Researcher: The target is RPN3A from Arabidopsis thaliana, the 26S proteasome non-ATPase regulatory subunit 3 homolog A. The site spans helices and loops, mixing charged and hydrophobic side chains. The binder is an antibody Fv, numbered sequentially along its heavy chain (HC) and light chain (LC).

The target sequence: CRYLFYLGKIRTIQLEYTDAKESLLQAARKAPIAALGFRIQCNKWAILVRLLLGEIPERSIFTQKGMEKALRPYFELTNAVRIGDLELFRTVQEKFLDTFAQDRTHNLIVRLRHNVIRTGLRNISISYSRISLPDVAKKLRLNSENPVADAESIVAKAIRDGAIDATIDHKNGCMVSKETGD

The starting binder: VH: EVQLVESGGGLVQPGGSLRLSCAASGFTFSSYWMNWVRQAPGKGLEWVSTISGSGDSTYYADSVKGRFTISRDNSKNTLYLQMNSLRAEDTAVYYCAKGDYEWSDYFDIWGQGTMVTVSS VL: DIQMTQSPSSLSASVGDRVTITCRASQSISDYLNWYQQKPGKAPKLLIYAASSLQSGVPSRFSGSGSGTDFTLTISSLQPEDFATYYCQQSYDTPTFGQGTRLEIK

The two are predicted to dock like this:
């Protein structure tokens, strides 16, 4: 069990998330029920790796007996990723800074920003048949020096990756979605 | 004992405004996301709006976006719903609801509701 | 929005019957599904969360099952106090409710 956990952590640090997920889930399943602290750590890292893979862990994972309080920071993190709200994501990171530092997950959690943005863009593409790139930047709450250029880059990447079904109207500076029901 | 008590409902003409309040007690109000859910007479439940524990994140059903504003005052343990440009279809009982923890995963405690009637 | 469709819209049953109500989501919601009971003139009451977890204080004759898109609420032996309207609600995204299932005495 401990071997599988450490292998999973190493694979996560090496960005080998699919292999990491399998090792961490196996470690959690094979751990004795009495080894609560170890099982909690396995679940924390498995949740994080699944989020990095673009998966949303089941609600029931967070309500496992004896684990609900300990997993709460990762449940709130999961909610921010699932909803696609960058402000919520920032708030969760600040709220549980000490926990994520102690777990040594902070640097990997920062990587989830891309997943939050993708969910936020998907929500925008479902809600608006046409929206200006400045408004996309406002809704994603981008706070860089050039948020409109960042929004265009983010939208273009999301289209290229197949994360949203949309086009960019470069003449009018708009994202045009094919996903709205109207 | 956890309690939610809504107030501020009443009769209003189309285009008018109302502000609903929900007084909370028996729990650490600022730790929980709060919700408004409504029910038109003889109809089902419809989620209206959600606000985070800090108040920094707000969410609205499409049917009320731009017309309704959810807010909270954590020093007074009170949730608010400002309803503007009211329409006949906004006629409903409005419930205040809380979840178990910060994210409103489910609504475990509900108030008794306050009736809003929008008619000429 | 994720649309939730309940079946049936209403049903009649007798005390002691086993009752099953279904709920279908327009897309996968994993197990992010809750069930509520509402009696006339009263606020809804949470019965089940996370598809199958029984809320504290809810009788064990209530149970939930399902994952993905198809969910069921089961009442194993109907009691007089169980005649009410039942709603499912997804919490995967911004909340949406099913249209309700009214359970009436036969």
């Amino acid at each position: 069990c401990r071997y599988l956990f450490y292998l999973g952590k190493i694979r996560t640090i090496q960005l080998e998330y699919t292999d990491a997920k399998e090792s961490l889930l196996q470690a959690a399943r094979k751990a004795p029920i009495a080894a609560l602290g170890f099982r909690i750590q396995c679940n924390k890292w498995a949740i994080l790796v699944r989020l990095l893979l673009g998966e949303i862990p089941e609600r029931s994972i967070f309500t496992q007996k004896g684990m609900e309080k300990a997993l709460r920071p990762y449940f709130e993190l999961t909610n921010a990723v699932r909803i696609g709200d960058l402000e919520l994501f920032r708030t969760v990171q600040e709220k549980f800074l000490d926990t994520f530092a102690q777990d040594r997950t902070h640097n990997l959690i920062v990587r989830l920003r891309h997943n939050v943005i993708r969910t936020g863009l998907r929500n925008i593409s479902i809600s608006y048949s046409r929206i200006s790139l400045p408004d996309v930047a406002k809704k994603l709450r981008l706070n860089s020096e050039n948020p409109v250029a960042d929004a265009e880059s983010i939208v273009a990447k999301a289209i290229r990756d197949g994360a949203i079904d949309a086009t960019i109207d470069h003449k009018n500076g708009c994202m045009v979605s094919k996903e709205t029901g109207d | 004992e956890v309690q939610l008590v809504e107030s501020g409902g009443g009769l209003v003409q189309p285009g008018g405004s109302l502000r609903l309040s929900c007084a909370a007690s028996g729990f650490t109000f600022s730790s929980y996301w709060m919700n408004w859910v409504r029910q038109a007479p003889g109809k089902g439940l419809e989620w209206v709006s959600t606000i985070s524990g800090s108040g920094d994140s707000t969410y609205y059903a499409d049917s009320v976006k731009g017309r309704f504003t959810i807010s909270r005052d954590n020093s007074k343990n009170t949730l608010y719903l400002q309803m503007n440009s009211l329409r006949a279809e906004d006629t409903a009982v409005y419930y205040c609801a809380k979840g178990d923890y910060e994210w409103s995963d489910y609504f475990d405690i509900w108030g008794q509701g306050t009736m809003v009637t929008v008619s000429s | 929005d994720i649309q939730m469709t309940q079946s049936p819209s209403s049903l009649s049953a007798s005390v002691g019957d086993r009752v099953t109500i279904t709920c279908r989501a327009s897309q996968s919601i994993s197990d992010y599904l809750n069930w509520y009971q509402q009696k006339p003139g009263k606020a809804p009451k949470l019965l089940i969360y996370a598809a199958s977890s029984l809320q504290s204080g809810v009788p064990s004759r209530f149970s939930g099952s399902g994952s993905g898109t198809d969910f069921t609420l089961t009442i194993s032996s109907l009691q007089p106090e169980d005649f009410a309207t039942y709603y499912c609600q997804q919490s995967y995204d911004t909340p949406t409710f099913g249209q309700g299932t009214r359970l009436e005495i036969k």

Modeller: All structures and binding changes here are computed from modelled interfaces, not measured. Each step is built on and compared with the reference, the best design so far.

Researcher: What comes of aspartate in place of HC Ser104, glutamate in place of LC Asp93 and phenylalanine in place of LC Thr94?

Modeller: None of the original residues touches the target consistently. The combination is expected to hurt greatly. No reliable binding pose emerges, so contacts cannot explain why.

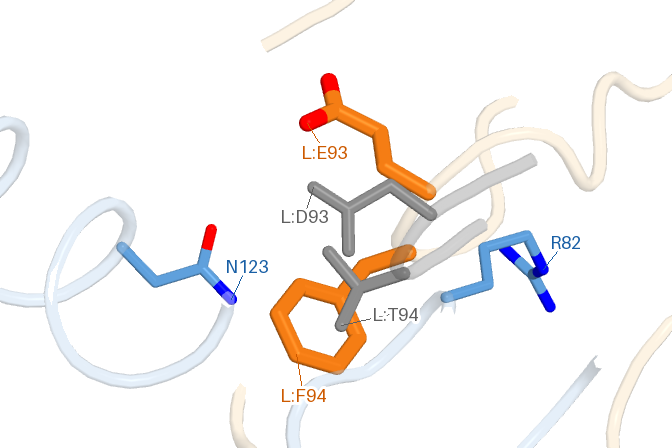
The mutations to LC Glu93 and Phe94 with target Arg82 and Asn123, showing old side chains in gray, new ones in orange and target residues in blue. Here and below, any dashes link polar atoms that lie close in one sampled model; only those that persist from model to model count as bonds in the text.

Researcher: And histidine in place of HC Asn35, with alanine in place of HC Tyr106?

Modeller: Asn35 has no stable contact, and Tyr106 grazes target Arg59. This is probably inferior by the score, so the reference stays. His35 and Ala106 behave like their predecessors, and HC Trp103 gains a hydrogen bond to target Asn79, leaving the apparent decline unexplained.

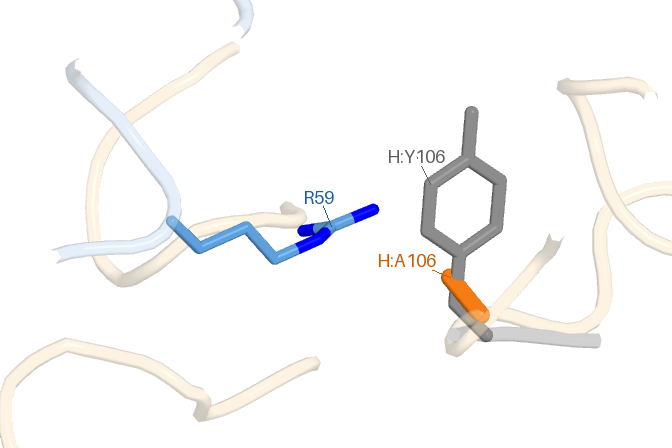
The mutation to HC Ala106, with target Arg59.

Researcher: What about aspartate in place of HC Ser31 and tyrosine in place of HC Glu102, plus HC Ala106?

Modeller: Ser31 has no regular partner. Glu102 forms a salt bridge with target Lys95 but lies against the similarly charged Glu76. By the score, this step is far inferior. The pose is too uncertain to blame any one mutation.

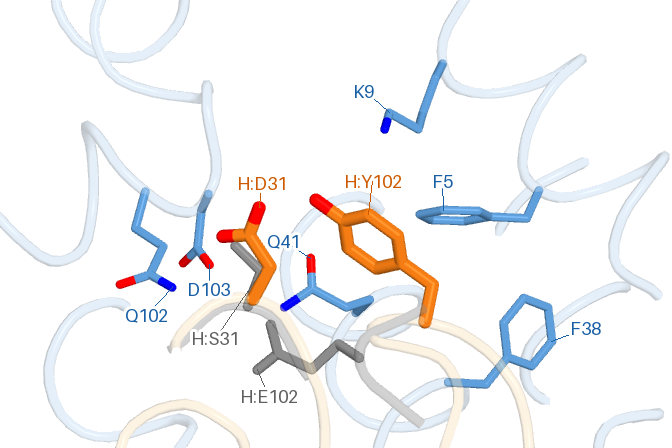
The mutations to HC Tyr102 and Asp31, binders superimposed, with target Phe5, Lys9, Phe38 and Gln41.

Researcher: Suppose HC Tyr102 and Ala106 come with aspartate in place of HC Ser104 instead.

Modeller: That again replaces the glutamate bridging to target Lys95, and is expected to hurt badly. The new contacts cannot be placed with confidence.

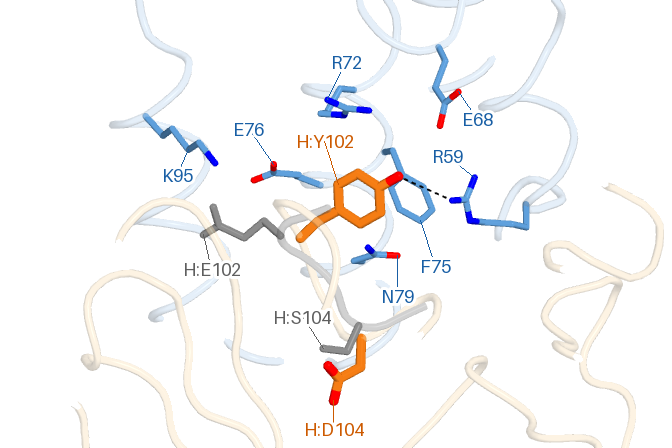
The mutations to HC Tyr102 and Asp104, with target Arg59, Arg72, Glu76 and Lys95.

Researcher: How about serine in place of HC Asp56 and arginine in place of HC Ser57, again with HC Ala106?

Modeller: In the second HC binding loop, Asp56 sits near target Glu87, another acid, and Ser57 hydrogen-bonds to target Asp85. The result is far inferior by the score, so the starting design remains the reference. Losing that bond might matter, but there is no dependable pose to check.

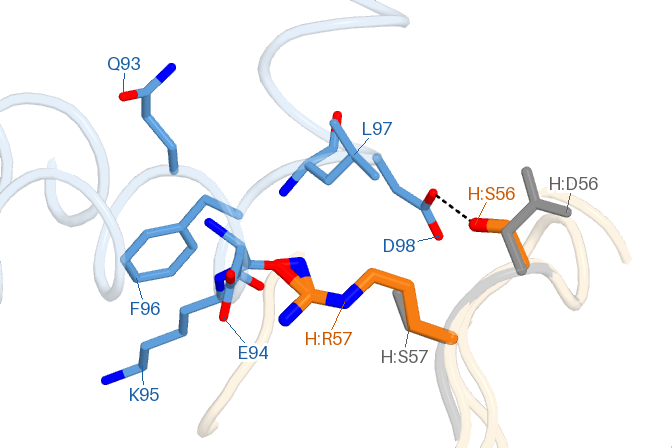
The mutations to HC Arg57 and Ser56, binders superimposed, with target Gln93 through Asp98.

Researcher: What happens with tyrosine in place of LC Asp93 and phenylalanine in place of LC Thr94?

Modeller: Both old residues sit in the third LC loop without lasting contacts. The pair is expected to help greatly and enters the reference. Tyr93 rests against target Ile83 and Asn123, hydrogen-bonding to the latter, while Phe94 finds no steady partner here. HC Asp56 also loses its closeness to target Glu87. Tyrosine plausibly suits this patch by offering both a hydrophobic ring and a polar tip, though this step does not separate the mutations.

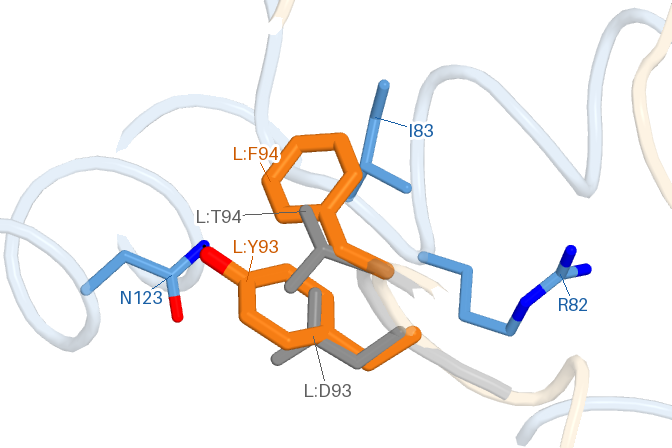
The mutations to LC Tyr93 and Phe94, with target Arg82, Ile83 and Asn123.

Researcher: And proline in place of HC Glu102, alongside HC Asp104 and Ala106?

Modeller: In this third HC loop, Glu102 meets target Glu76 and Lys95, Ser104 is unengaged, and Tyr106 brushes target Arg59. The set is slightly inferior by the score and is dropped. Pro102 contacts target Glu76, and its backbone hydrogen-bonds to Asn79. Asp104 lies against target Phe75 and bridges to Arg59, while HC Asp100 and Asp105 lose their salt bridges to that arginine. That trade may outweigh hydrogen bonds gained elsewhere.

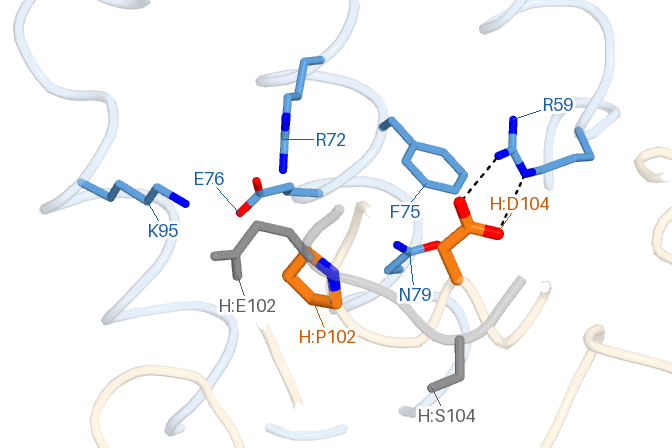
The mutations to HC Pro102 and Asp104, with target Arg59, Phe75, Glu76 and Asn79.

Researcher: What does phenylalanine in place of HC Asp105 do alone?

Modeller: Asp105 leans on target Arg59 in a salt bridge. Replacing it is expected to help slightly, and Phe105 is kept. It only skims target Ile83, so the contacts do not account for the gain.

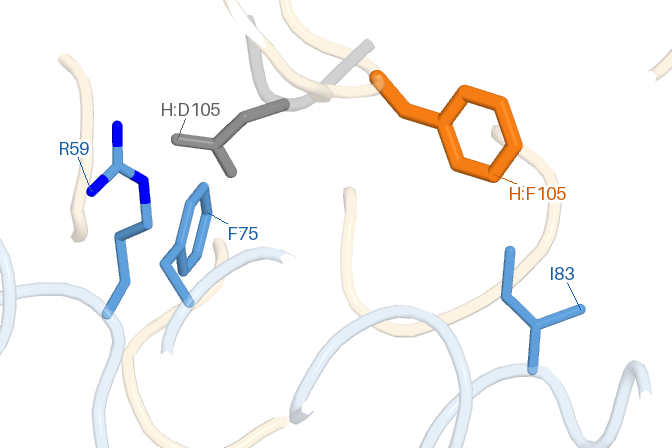
The mutation to HC Phe105, with target Arg59, Phe75 and Ile83.

Researcher: And glutamate in place of HC Lys65, with HC Ala106?

Modeller: Lys65, in the framework, has no consistent contact, and Tyr106 still grazes target Arg59. The score is essentially level, so the reference stands. Neither new residue engages the target. HC Glu102 switches its salt bridge from target Lys95 to Arg72 but nears the acidic Glu68.

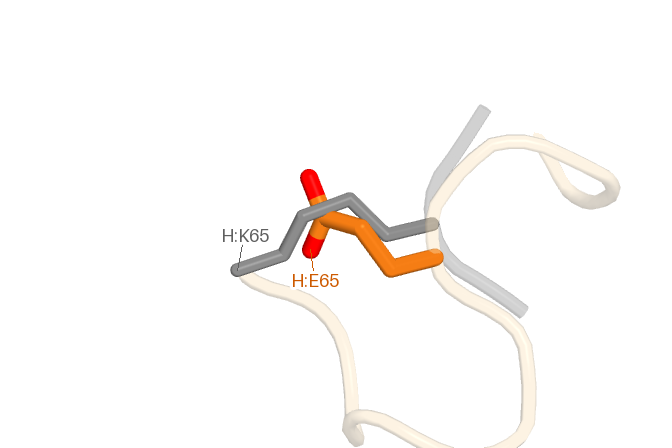
The mutation to HC Glu65, with no target residue near enough to draw.

Researcher: Suppose those two come with serine in place of HC Glu102 and aspartate in place of HC Ser104.

Modeller: In the reference, Glu102 touches target Arg72 and Glu76 and bridges to Lys95, while Ser104 lacks a partner. This design is slightly superior by the score, and all four mutations carry forward. Ser102 hydrogen-bonds to target Arg72, while Asp104 and Glu65 form salt bridges with target Arg59 and Lys138, respectively. HC Trp103 gains contact with target Leu88, and LC Ser91 loses its backbone bond to target Arg82. Moving negative charge from beside Glu76 toward Arg59 may help, but Asp104 also appears in inferior designs, so context seems to matter.

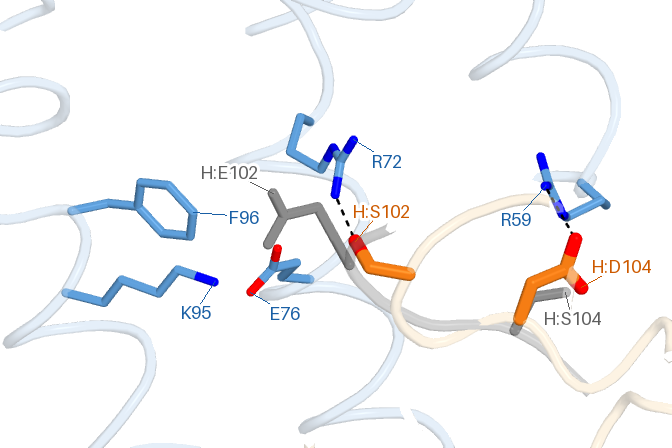
The mutations to HC Ser102 and Asp104, with target Arg59, Arg72, Glu76 and Lys95.

Researcher: What about aspartate in place of HC Ser31 by itself?

Modeller: Ser31 makes no lasting contact. The mutation is expected to make little difference and is not kept. Asp31 is equally unengaged, which may be why, although LC Ser91 regains its bond.

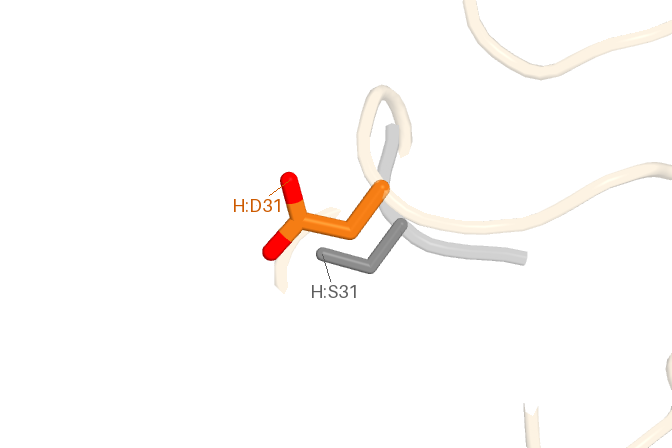
The mutation to HC Asp31, with no target residue near enough to draw.

Researcher: And HC Asp31 with proline in place of HC Ser102 and tyrosine in place of HC Phe105?

Modeller: Ser102 hydrogen-bonds to target Arg72, while Phe105 now has no stable contact. The result roughly ties with the reference, which stays. Asp31 and Tyr105 find no partners. Pro102 nestles against target Arg72 and Glu76, perhaps making up for the lost bond.

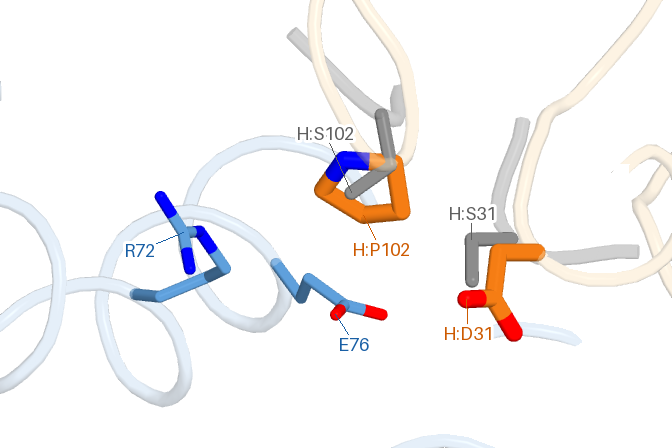
The mutations to HC Pro102 and Asp31, with target Arg72 and Glu76.

Researcher: What comes of asparagine in place of LC Tyr93?

Modeller: The tyrosine lies against target Ile83 and Asn123. This is expected to hurt slightly, so Tyr93 stays. Asn93 hydrogen-bonds to target Asn123 but gives up the packing, and among other shifts HC Trp103 leaves target Leu88. The ring probably offers something a polar group alone cannot.

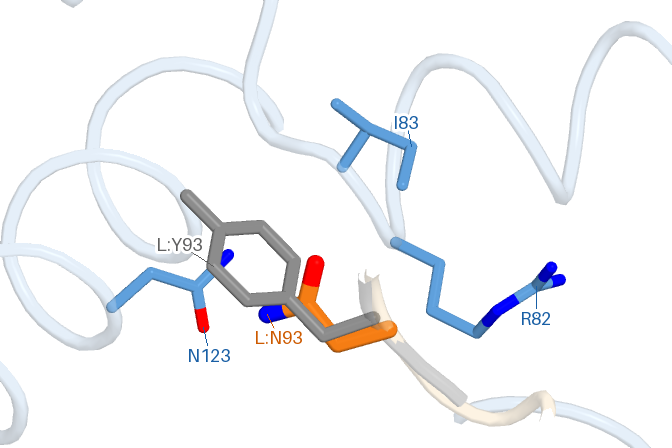
The mutation to LC Asn93, with target Arg82, Ile83 and Asn123.

Researcher: And asparagine in place of HC Tyr101, with tyrosine in place of HC Trp103?

Modeller: Tyr101 rests on and hydrogen-bonds to target Arg72, and Trp103 contacts target Asn79 and Leu88. The score hardly moves, and the reference holds. Asn101 bonds to Arg72 through both side chain and backbone. Tyr103 meets target Asn79 and Ile83, with a backbone bond to Asn79. These contacts seem to substitute for the old ones.

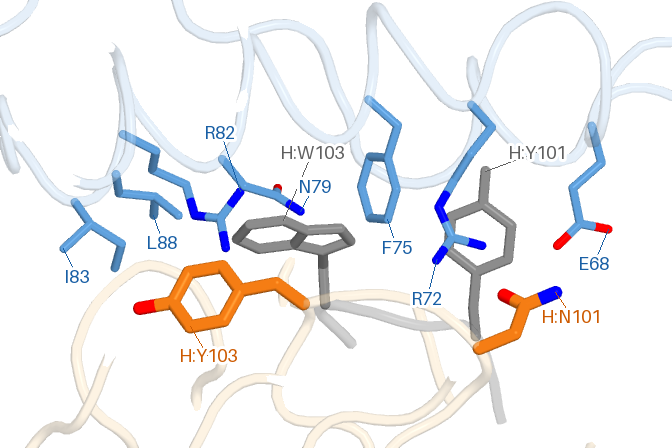
The mutations to HC Asn101 and Tyr103, with target Arg72, Asn79, Ile83 and Leu88.

Researcher: Which design is best overall?

Modeller: The one with HC Glu65, Ser102, Asp104, Phe105 and Ala106, plus LC Tyr93 and Phe94. It is far superior to the start by the score, and its interface is confidently predicted.

Its sequence: VH: EVQLVESGGGLVQPGGSLRLSCAASGFTFSSYWMNWVRQAPGKGLEWVSTISGSGDSTYYADSVEGRFTISRDNSKNTLYLQMNSLRAEDTAVYYCAKGDYSWDFAFDIWGQGTMVTVSS VL: DIQMTQSPSSLSASVGDRVTITCRASQSISDYLNWYQQKPGKAPKLLIYAASSLQSGVPSRFSGSGSGTDFTLTISSLQPEDFATYYCQQSYYFPTFGQGTRLEIK

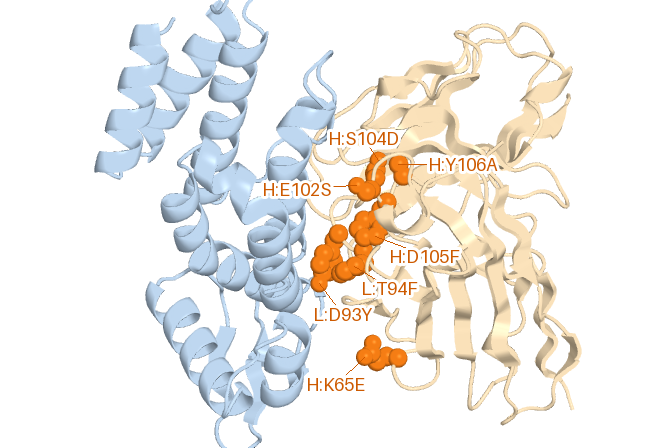
The whole final complex, target in pale blue and binder in pale orange, with side chains that differ from the start as orange spheres.

Researcher: So what does this target want from a binder?

Modeller: The predictions favor aromatic residues at LC 93 and 94, which together bring the one large gain. Both end up against target Ile83, with Tyr93 also reaching Asn123. LC Asp31, Tyr32 and Tyr92, never varied, cover target Ile56 through Ser60 and Arg82, while HC Trp33 and Tyr59 meet target Leu88 and Asp85.

More modestly, the predictions favor a small uncharged residue at HC 102 combined with acids at HC 104 and 65, facing target Arg59 and Lys138, and phenylalanine over aspartate at HC 105. A hydrogen-bond partner for target Arg72 at HC 101 and an aromatic at HC 103 fit, with some freedom in identity.

They disfavor giving up the ring at LC 93 and, far more strongly, the combinations containing LC Glu93, HC Tyr102, or HC Ser56 with Arg57, though none of those mutations is assessed alone.